Side-chain replacements in a minibinder for peptide deformylase

The target is peptide deformylase from Chloroflexota: MTILEIRIVPDPILKIKAHKIKKIDDSIKTLALDMFETLQDAHGVGLAANQVGVLKRIAVIQTSLEDEPIYIINPEITEMSGEREVEEGCLSVPGYIGNIFRSENVKVKAQNLDGKRIKIDATGLLAQALEHEIDHLNGILYLDHLKSHESLRKITDETETDTEDEEVSAKETTS

The starting binder is: SEKFYEQSLEAMLIFADYIEENKNVELTYGSKTDKVKTEEELAKLMKEYYKKYPNEDITVKEV

Structure prediction before any mutation:
């Protein structure tokens, strides 16, 4: 198991669309496990392969530490409805949070690590995480959704260090 | 460095606004000036310049 380097702005790989995975083999399964280890070490909610320097359409999401991670391979959003304002941070944009608009409901089709087709009908944090991670696979950052730069603010130690919680609220909602 | 990170982040935000407005954009990195058409190009140039010239200022402006 390996902690992978998380790529941060302005790394150009963050703006490149990841390629479809044709075969889910042992190398993909190893990448998935390394990505989850990396996500946990960084205390994030989700991680896309682009963020670890790999242009393959795989992401991992864990919205609660009590839940098993969800792996999505070759995900596609098939339906989006509603709109809500959310706070987002990103492991690739450290030290910042921003307010953007996301869908209230998303429906996603993907494959899991066994290559089986899965369908996810999501709201709340999971819908937000799905949209965020699939954006990464398309070379899109949450920064691209800001309506105004004033909606982005720098996290200060005194503003965001609730000392009992290493997962700032923005990091718990996004990666 | 923290300066590079913050200036490059600001440059990307300003660039995104200009592109949405269909403006022509130049990156200025120290004394170097380049026309830039995409966020990927902007990111590449800033990273390449940073490797060679880590202590220069970064700005983005409409042309």
């Amino acid at each position: 198991m390996t902690i992978l380097e998380i790529r941060i702005v302005p790394d150009p790989i963050l703006k490149i669309k990841a390629h479809k995975i044709k075969k889910i083999d042992d190398s993909i399964k190893t990448l998935a496990l390394d990505m989850f280890e990396t996500l946990q070490d960084a205390h994030g909610v989700g991680l896309a392969a682009n963020q670890v320097g790999v242009l393959k359409r795989i992401a991992v999401i864990q919205t609660s530490l009590e839940d098993e991670p969800i792996y999505i391979i070759n995900p596609e959003i098939t339906e989006m409805s509603g709109e809500r304002e959310v706070e987002e941070g990103c492991l690739s944009v450290p030290g910042y949070i921003g307010n953007i608009f996301r869908s209230e409901n998303v429906k996603v089709k993907a494959q899991n690590l066994d290559g089986k087709r899965i369908k996810i009908d999501a709201t709340g944090l999971l819908a937000q995480a799905l949209e965020h991670e699939i954006d990464h696979l398309n070379g899109i950052l949450y920064l691209d959704h800001l309506k105004s730069h004033e909606s982005l603010r720098k996290i200060t130690d005194e503003t965001e260090t609730d000392t009992e919680d290493e997962e700032v609220s923005a990091k718990e909602t996004t990666s | 460095s923290e300066k590079f990170y913050e200036q490059s982040l600001e440059a990307m935000l300003i660039f995104a606004d200009y592109i949405e407005e269909n403006k022509n954009v130049e990156l200025t990195y120290g004394s170097k000036t380049d026309k830039v058409k995409t966020e990927e190009e902007l990111a590449k140039l800033m990273k390449e310049y940073y490797k060679k010239y880590p202590n220069e200022d970064i700005t983005v402006k409409e042309v």

Every structure here, and every gain, loss or tie in binding, is computed rather than measured.

Would L9I/K47M be worth keeping in the binder? Yes, predicted binding improves. On the first helix, I9 still rests against the target's V9 and Y96, though it gives up V93. On the second, M47 covers the target's P10 and P12, where lysine reached only P10. An uncharged chain plausibly suits these proline rings, but either replacement could be responsible. This design becomes the template, the best so far, on which further replacements are made and judged.

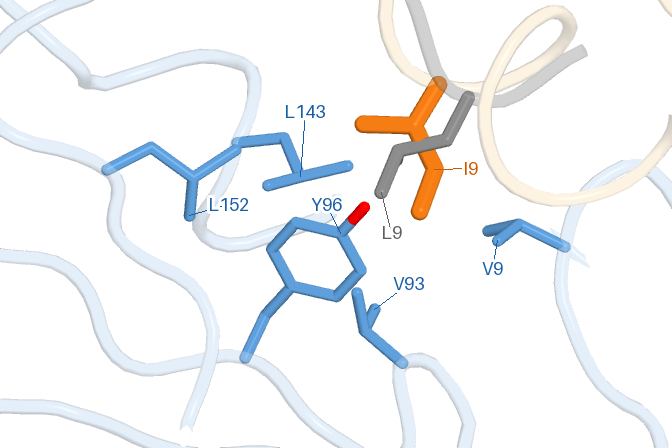
L9I near the target's V9, V93 and Y96, with the old side chain gray, the new one orange and target residues blue. The close-ups each come from a single predicted structure, whose polar contacts are dashed; the text goes by what most predictions agree on, which may be fewer bonds.

True or false: F4H/D17R binds less well than the template? True, and by a wide predicted margin. In the template, F4 lies against the target's P10 and D17 hydrogen-bonds to its H149. The new design cannot be placed reliably, so disruption of those contacts is only a guess.

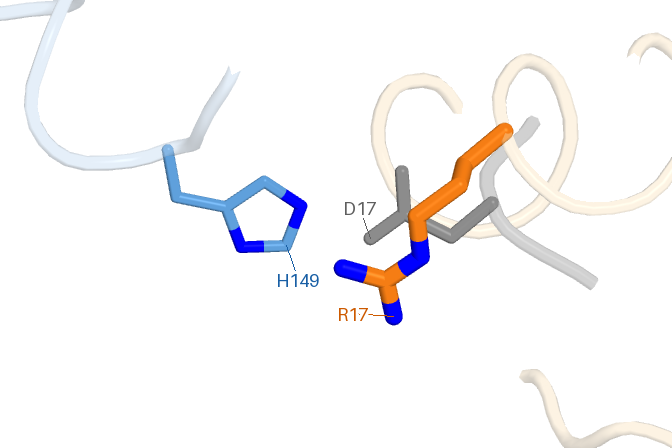
D17R beside the target's H149.

How does S8W/M47L look for binding? Poor, with a large predicted decline. Both original residues touch the target's P10, and M47 also meets P12. Tryptophan may be too bulky for the serine's place, but there is no trustworthy model of this complex to check.

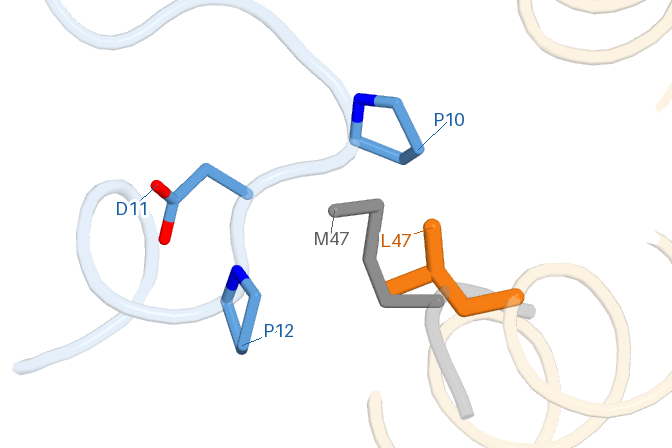
M47L beside the target's P10, D11 and P12.

If we swap in I14M/E39S/E40R/M47E, does the binder hold on differently? Yes, it is expected to lose much of its hold. S39 hydrogen-bonds to the target's K15 in place of a salt bridge, R40 comes against that same lysine, and M14 finds no lasting partner. E47 still covers the prolines but brings a negative charge near the target's D11. Repulsion may contribute, as may the binder's M12 leaving the target's V9 and P10.

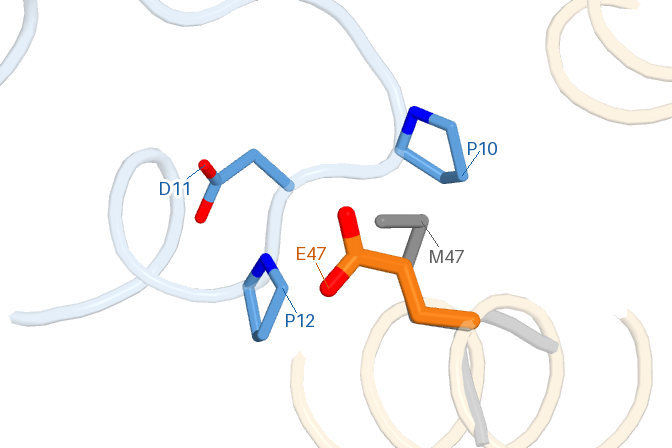
M47E beside the target's P10, D11 and P12.

How does L27I/E39Y compare with the template in affinity? It is predicted to fall far short. Y39 lies along the target's K15 but cannot form glutamate's salt bridge. Position 27, on a binder strand, has no persistent target contact before or after, so any effect there might come through the binder's fold.

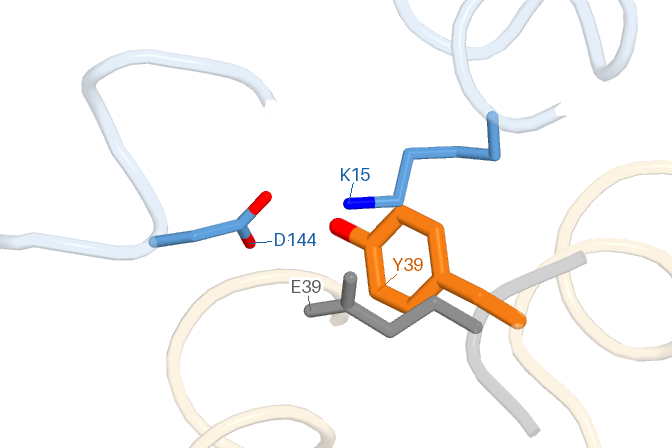
E39Y near the target's K15 and D144.

Would Y5L/E6Q/L13I/A43Q be worth adopting? No, computed binding drops sharply. Y5 spans the target's V9, P94 and Y96 and hydrogen-bonds to the P94 backbone, whereas leucine merely touches P94. Q6 reduces a salt bridge with the target's K154 to a hydrogen bond, and I13 loses the backbone hydrogen bond to its H149. Q43 gains the target's P10, apparently too little to compensate.

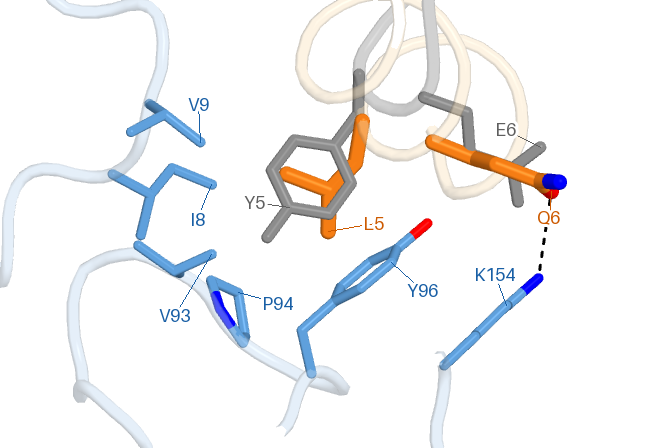
Y5L and E6Q with the target's V9, P94, Y96 and K154.

True or false: E39M/E40L binds less well than the template? False, it is predicted to bind better. M39 stays against the target's K15, giving up the salt bridge but removing a negative charge near its D144. L40 reaches the target's P12, K15 and I16, where glutamate met only I16. This patch seems to favor nonpolar chains, and the lost bridge alone is unlikely to explain L27I/E39Y. Both replacements join the template.

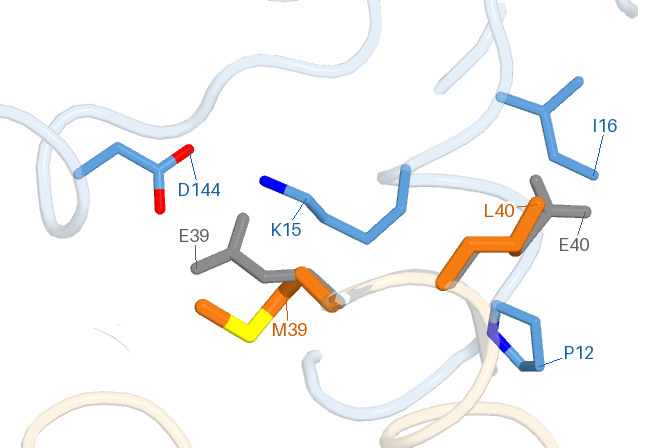
E39M and E40L with the target's P12, K15, I16 and D144.

What is the outlook for D17L/L40H? Unfavorable, as modelled binding weakens. L17 gives up aspartate's hydrogen bond to the target's H149 and meets K147 and S148 instead, while the binder's L13 loses its backbone bond to H149 too. H40 keeps leucine's partners, so the lost bonds are the more visible explanation, though histidine's polarity may also matter.

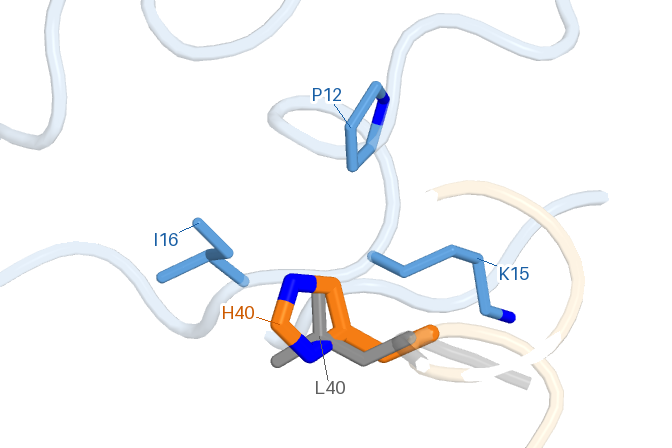
L40H beside the target's P12, K15 and I16.

Does swapping in E2D/F4Y/Y5L/E6V change the binder's grip? Yes, the predicted grip loosens. D2 preserves a salt bridge to the target's K154 and Y4 stays on its P10, but V6 touches K154 without pairing with its charge. L5 again keeps only the target's P94, without the hydrogen bond, which suggests that the tyrosine matters.

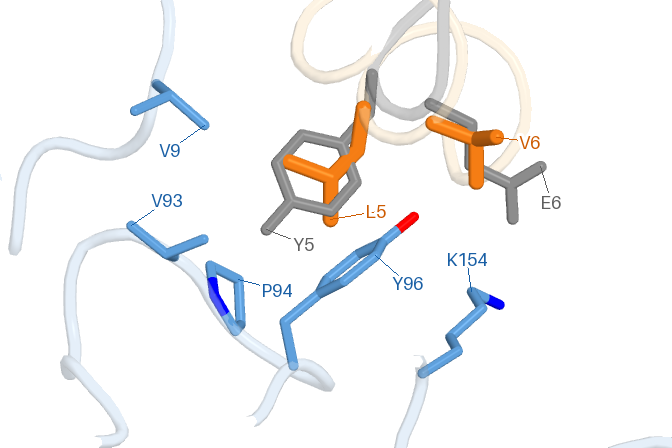
Y5L and E6V with the target's V9, P94, Y96 and K154.

Where does E6K/I9Q/L13I/A43L stand against the template? Far below it in computed affinity. The design reverses a charge paired with the target's K154, puts a polar amide where I9 met its V9 and Y96, and reshapes the residues facing its H149 and P12. No dependable binding arrangement emerges, so the cause stays open.

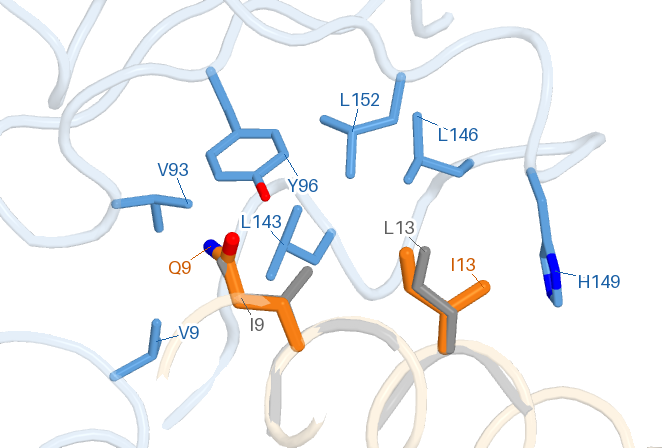
I9Q and L13I, laid onto the template's pose, near the target's V9, Y96 and H149.

Is L13I/L40N worth keeping? No, predicted binding declines steeply. N40 trades leucine's broad nonpolar contact for a hydrogen bond to the backbone of the target's P12. I13 still touches the target's H149, but neither it nor the binder's D17 hydrogen-bonds there now. Isoleucine branches close to the backbone and may sit awkwardly in this helix, although it has not been tried alone.

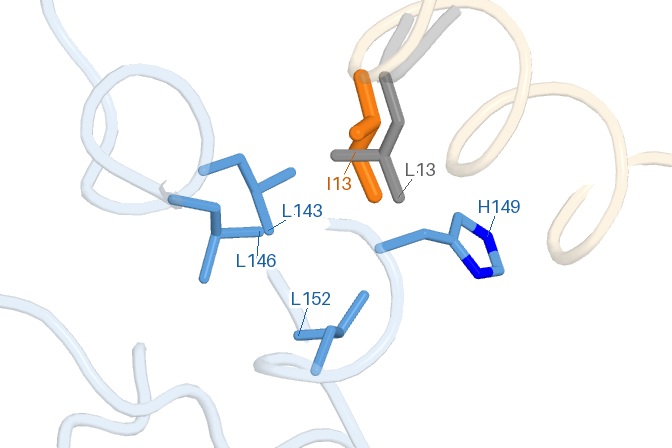
L13I among the target's L143, L146, H149 and L152.

True or false: A43Y/M46I binds less well than the template? False, the two are predicted to bind about equally. Alanine touches only the target's P12, while Y43 also reaches V9, P10, K15 and L141. I46 stays on the target's P10. The contacts do not explain why this wider footprint brings no gain, and the template stays unchanged.

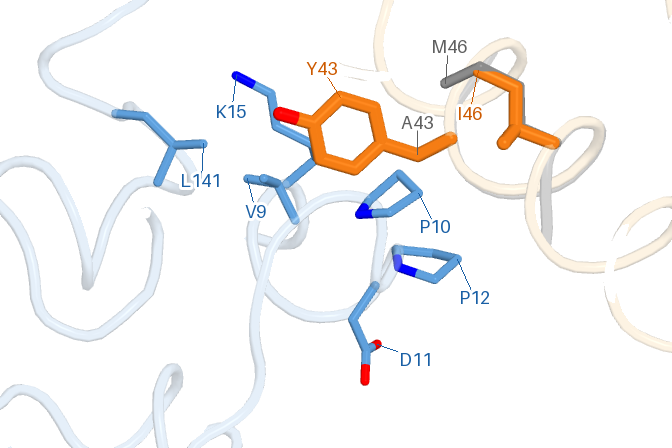
A43Y and M46I with the target's V9, P10, P12, K15 and L141.

How does I14T/A16K/N22G/K32E look? Promising, as computed binding improves. Where alanine had no steady partner, K16 reaches the target's acidic D144 and hydrogen-bonds to its L146 backbone. T14 only grazes the target's H149, as isoleucine did, and binder positions 22, in a loop, and 32, on a strand, remain outside the interface. The long, positive lysine is the likeliest contributor, but it is not isolated, and all four replacements enter the template.

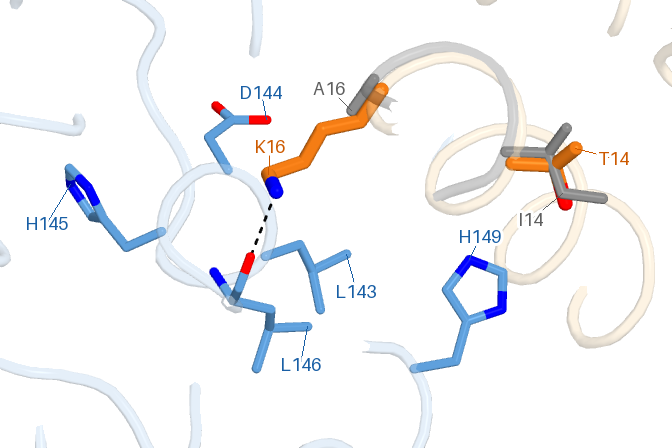
A16K and I14T near the target's D144, L146 and H149.

With F4Y/I9Y swapped in, does the binder hold on differently? Yes, its modelled hold is far weaker. Y4 stays on the target's P10, and Y9 adds its V93 to V9 and Y96. However, the binder's Y5 shifts toward the target's I8 and P10, losing V9, P94 and the backbone hydrogen bond. The larger ring at position 9 may be crowding its neighbor out.

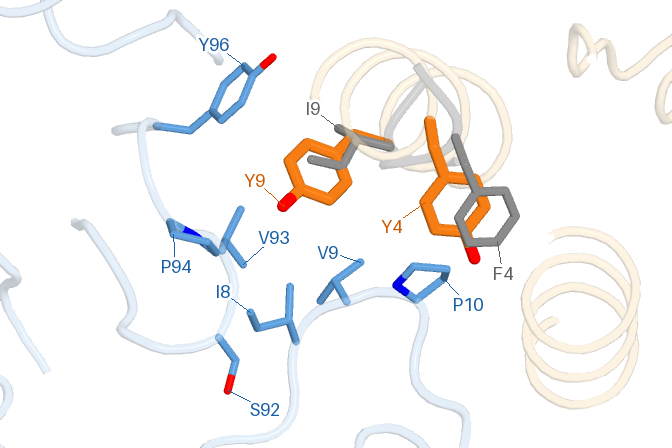
I9Y and F4Y with the target's V9, P10, V93, P94 and Y96.

How does the affinity of E2R/F4L compare with the template's? It is expected to fall short. Arginine cannot keep glutamate's salt bridge to the target's K154, and leucine does not maintain phenylalanine's contact with its P10. The binder's M12 also leaves that proline, so both charge pairing and nonpolar coverage may be involved.

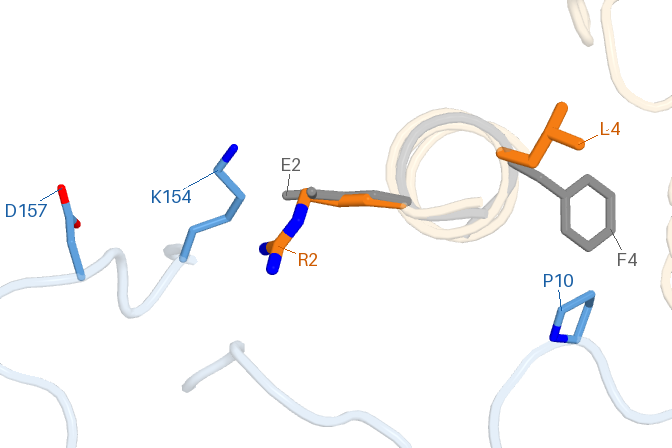
E2R and F4L with the target's P10, K154 and D157.

Would E6K/K52E be worth adopting? Not especially, since predicted binding barely changes, and the template stands. K6 loses the salt bridge to the target's K154 and just brushes Y96, while binder position 52 stays out of contact. That bridge seems dispensable here, perhaps because the binder's E2 pairs with the same lysine.

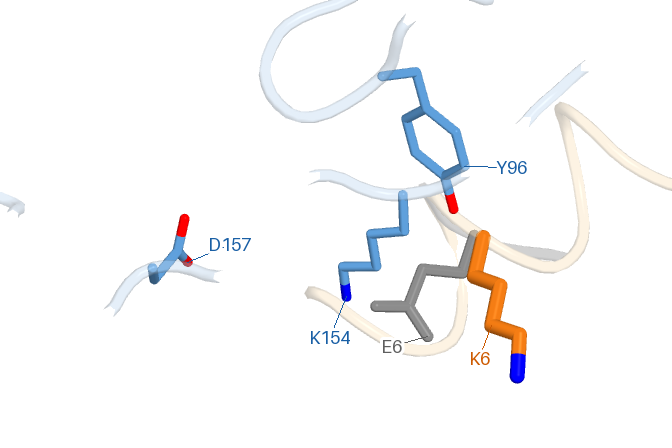
E6K near the target's Y96, K154 and D157.

The best design overall carries L9I/K47M, E39M/E40L and I14T/A16K/N22G/K32E. Its interface is confidently modelled, and it is predicted to bind far better than the start: SEKFYEQSIEAMLTFKDYIEEGKNVELTYGSETDKVKTMLELAKLMMEYYKKYPNEDITVKEV

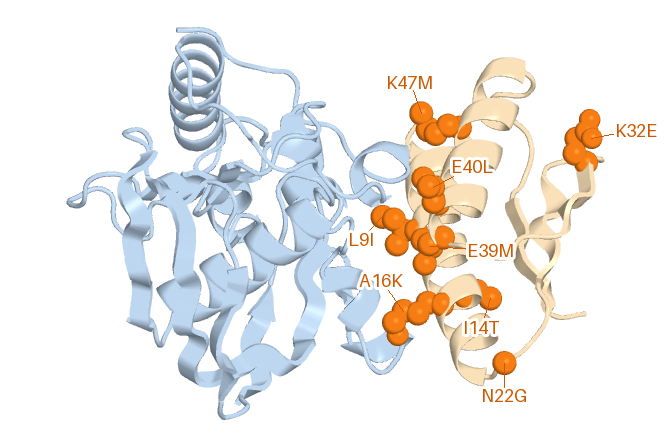
The final complex, with the target pale blue, the binder pale orange and side chains that differ from the start as orange spheres.

What, then, does this target want? The predictions favor nonpolar cover for its stretch from V9 to I16. The binder's F4, S8, M12, M46 and M47 surround the target's P10, while L40, A43, K44 and M47 meet its P12, and M39 and L40 lie along its K15. They also favor tyrosine at binder position 5, bonded to the target's P94 backbone, beside a modest aliphatic chain at 9. The preferred polar contacts run from the binder's L13 backbone and D17 to the target's H149, from K16 to its L146 backbone, and from an acid at position 2 to its K154. Binder positions 6, 43 and 46 appear more tolerant.

The predictions disfavor designs with leucine at 5, large rings at 8 or 9, isoleucine at 13, a polar residue in place of L40, an acid at 47, or the loss of F4 or D17. Because the replacements always come in groups, each of these preferences remains an inference.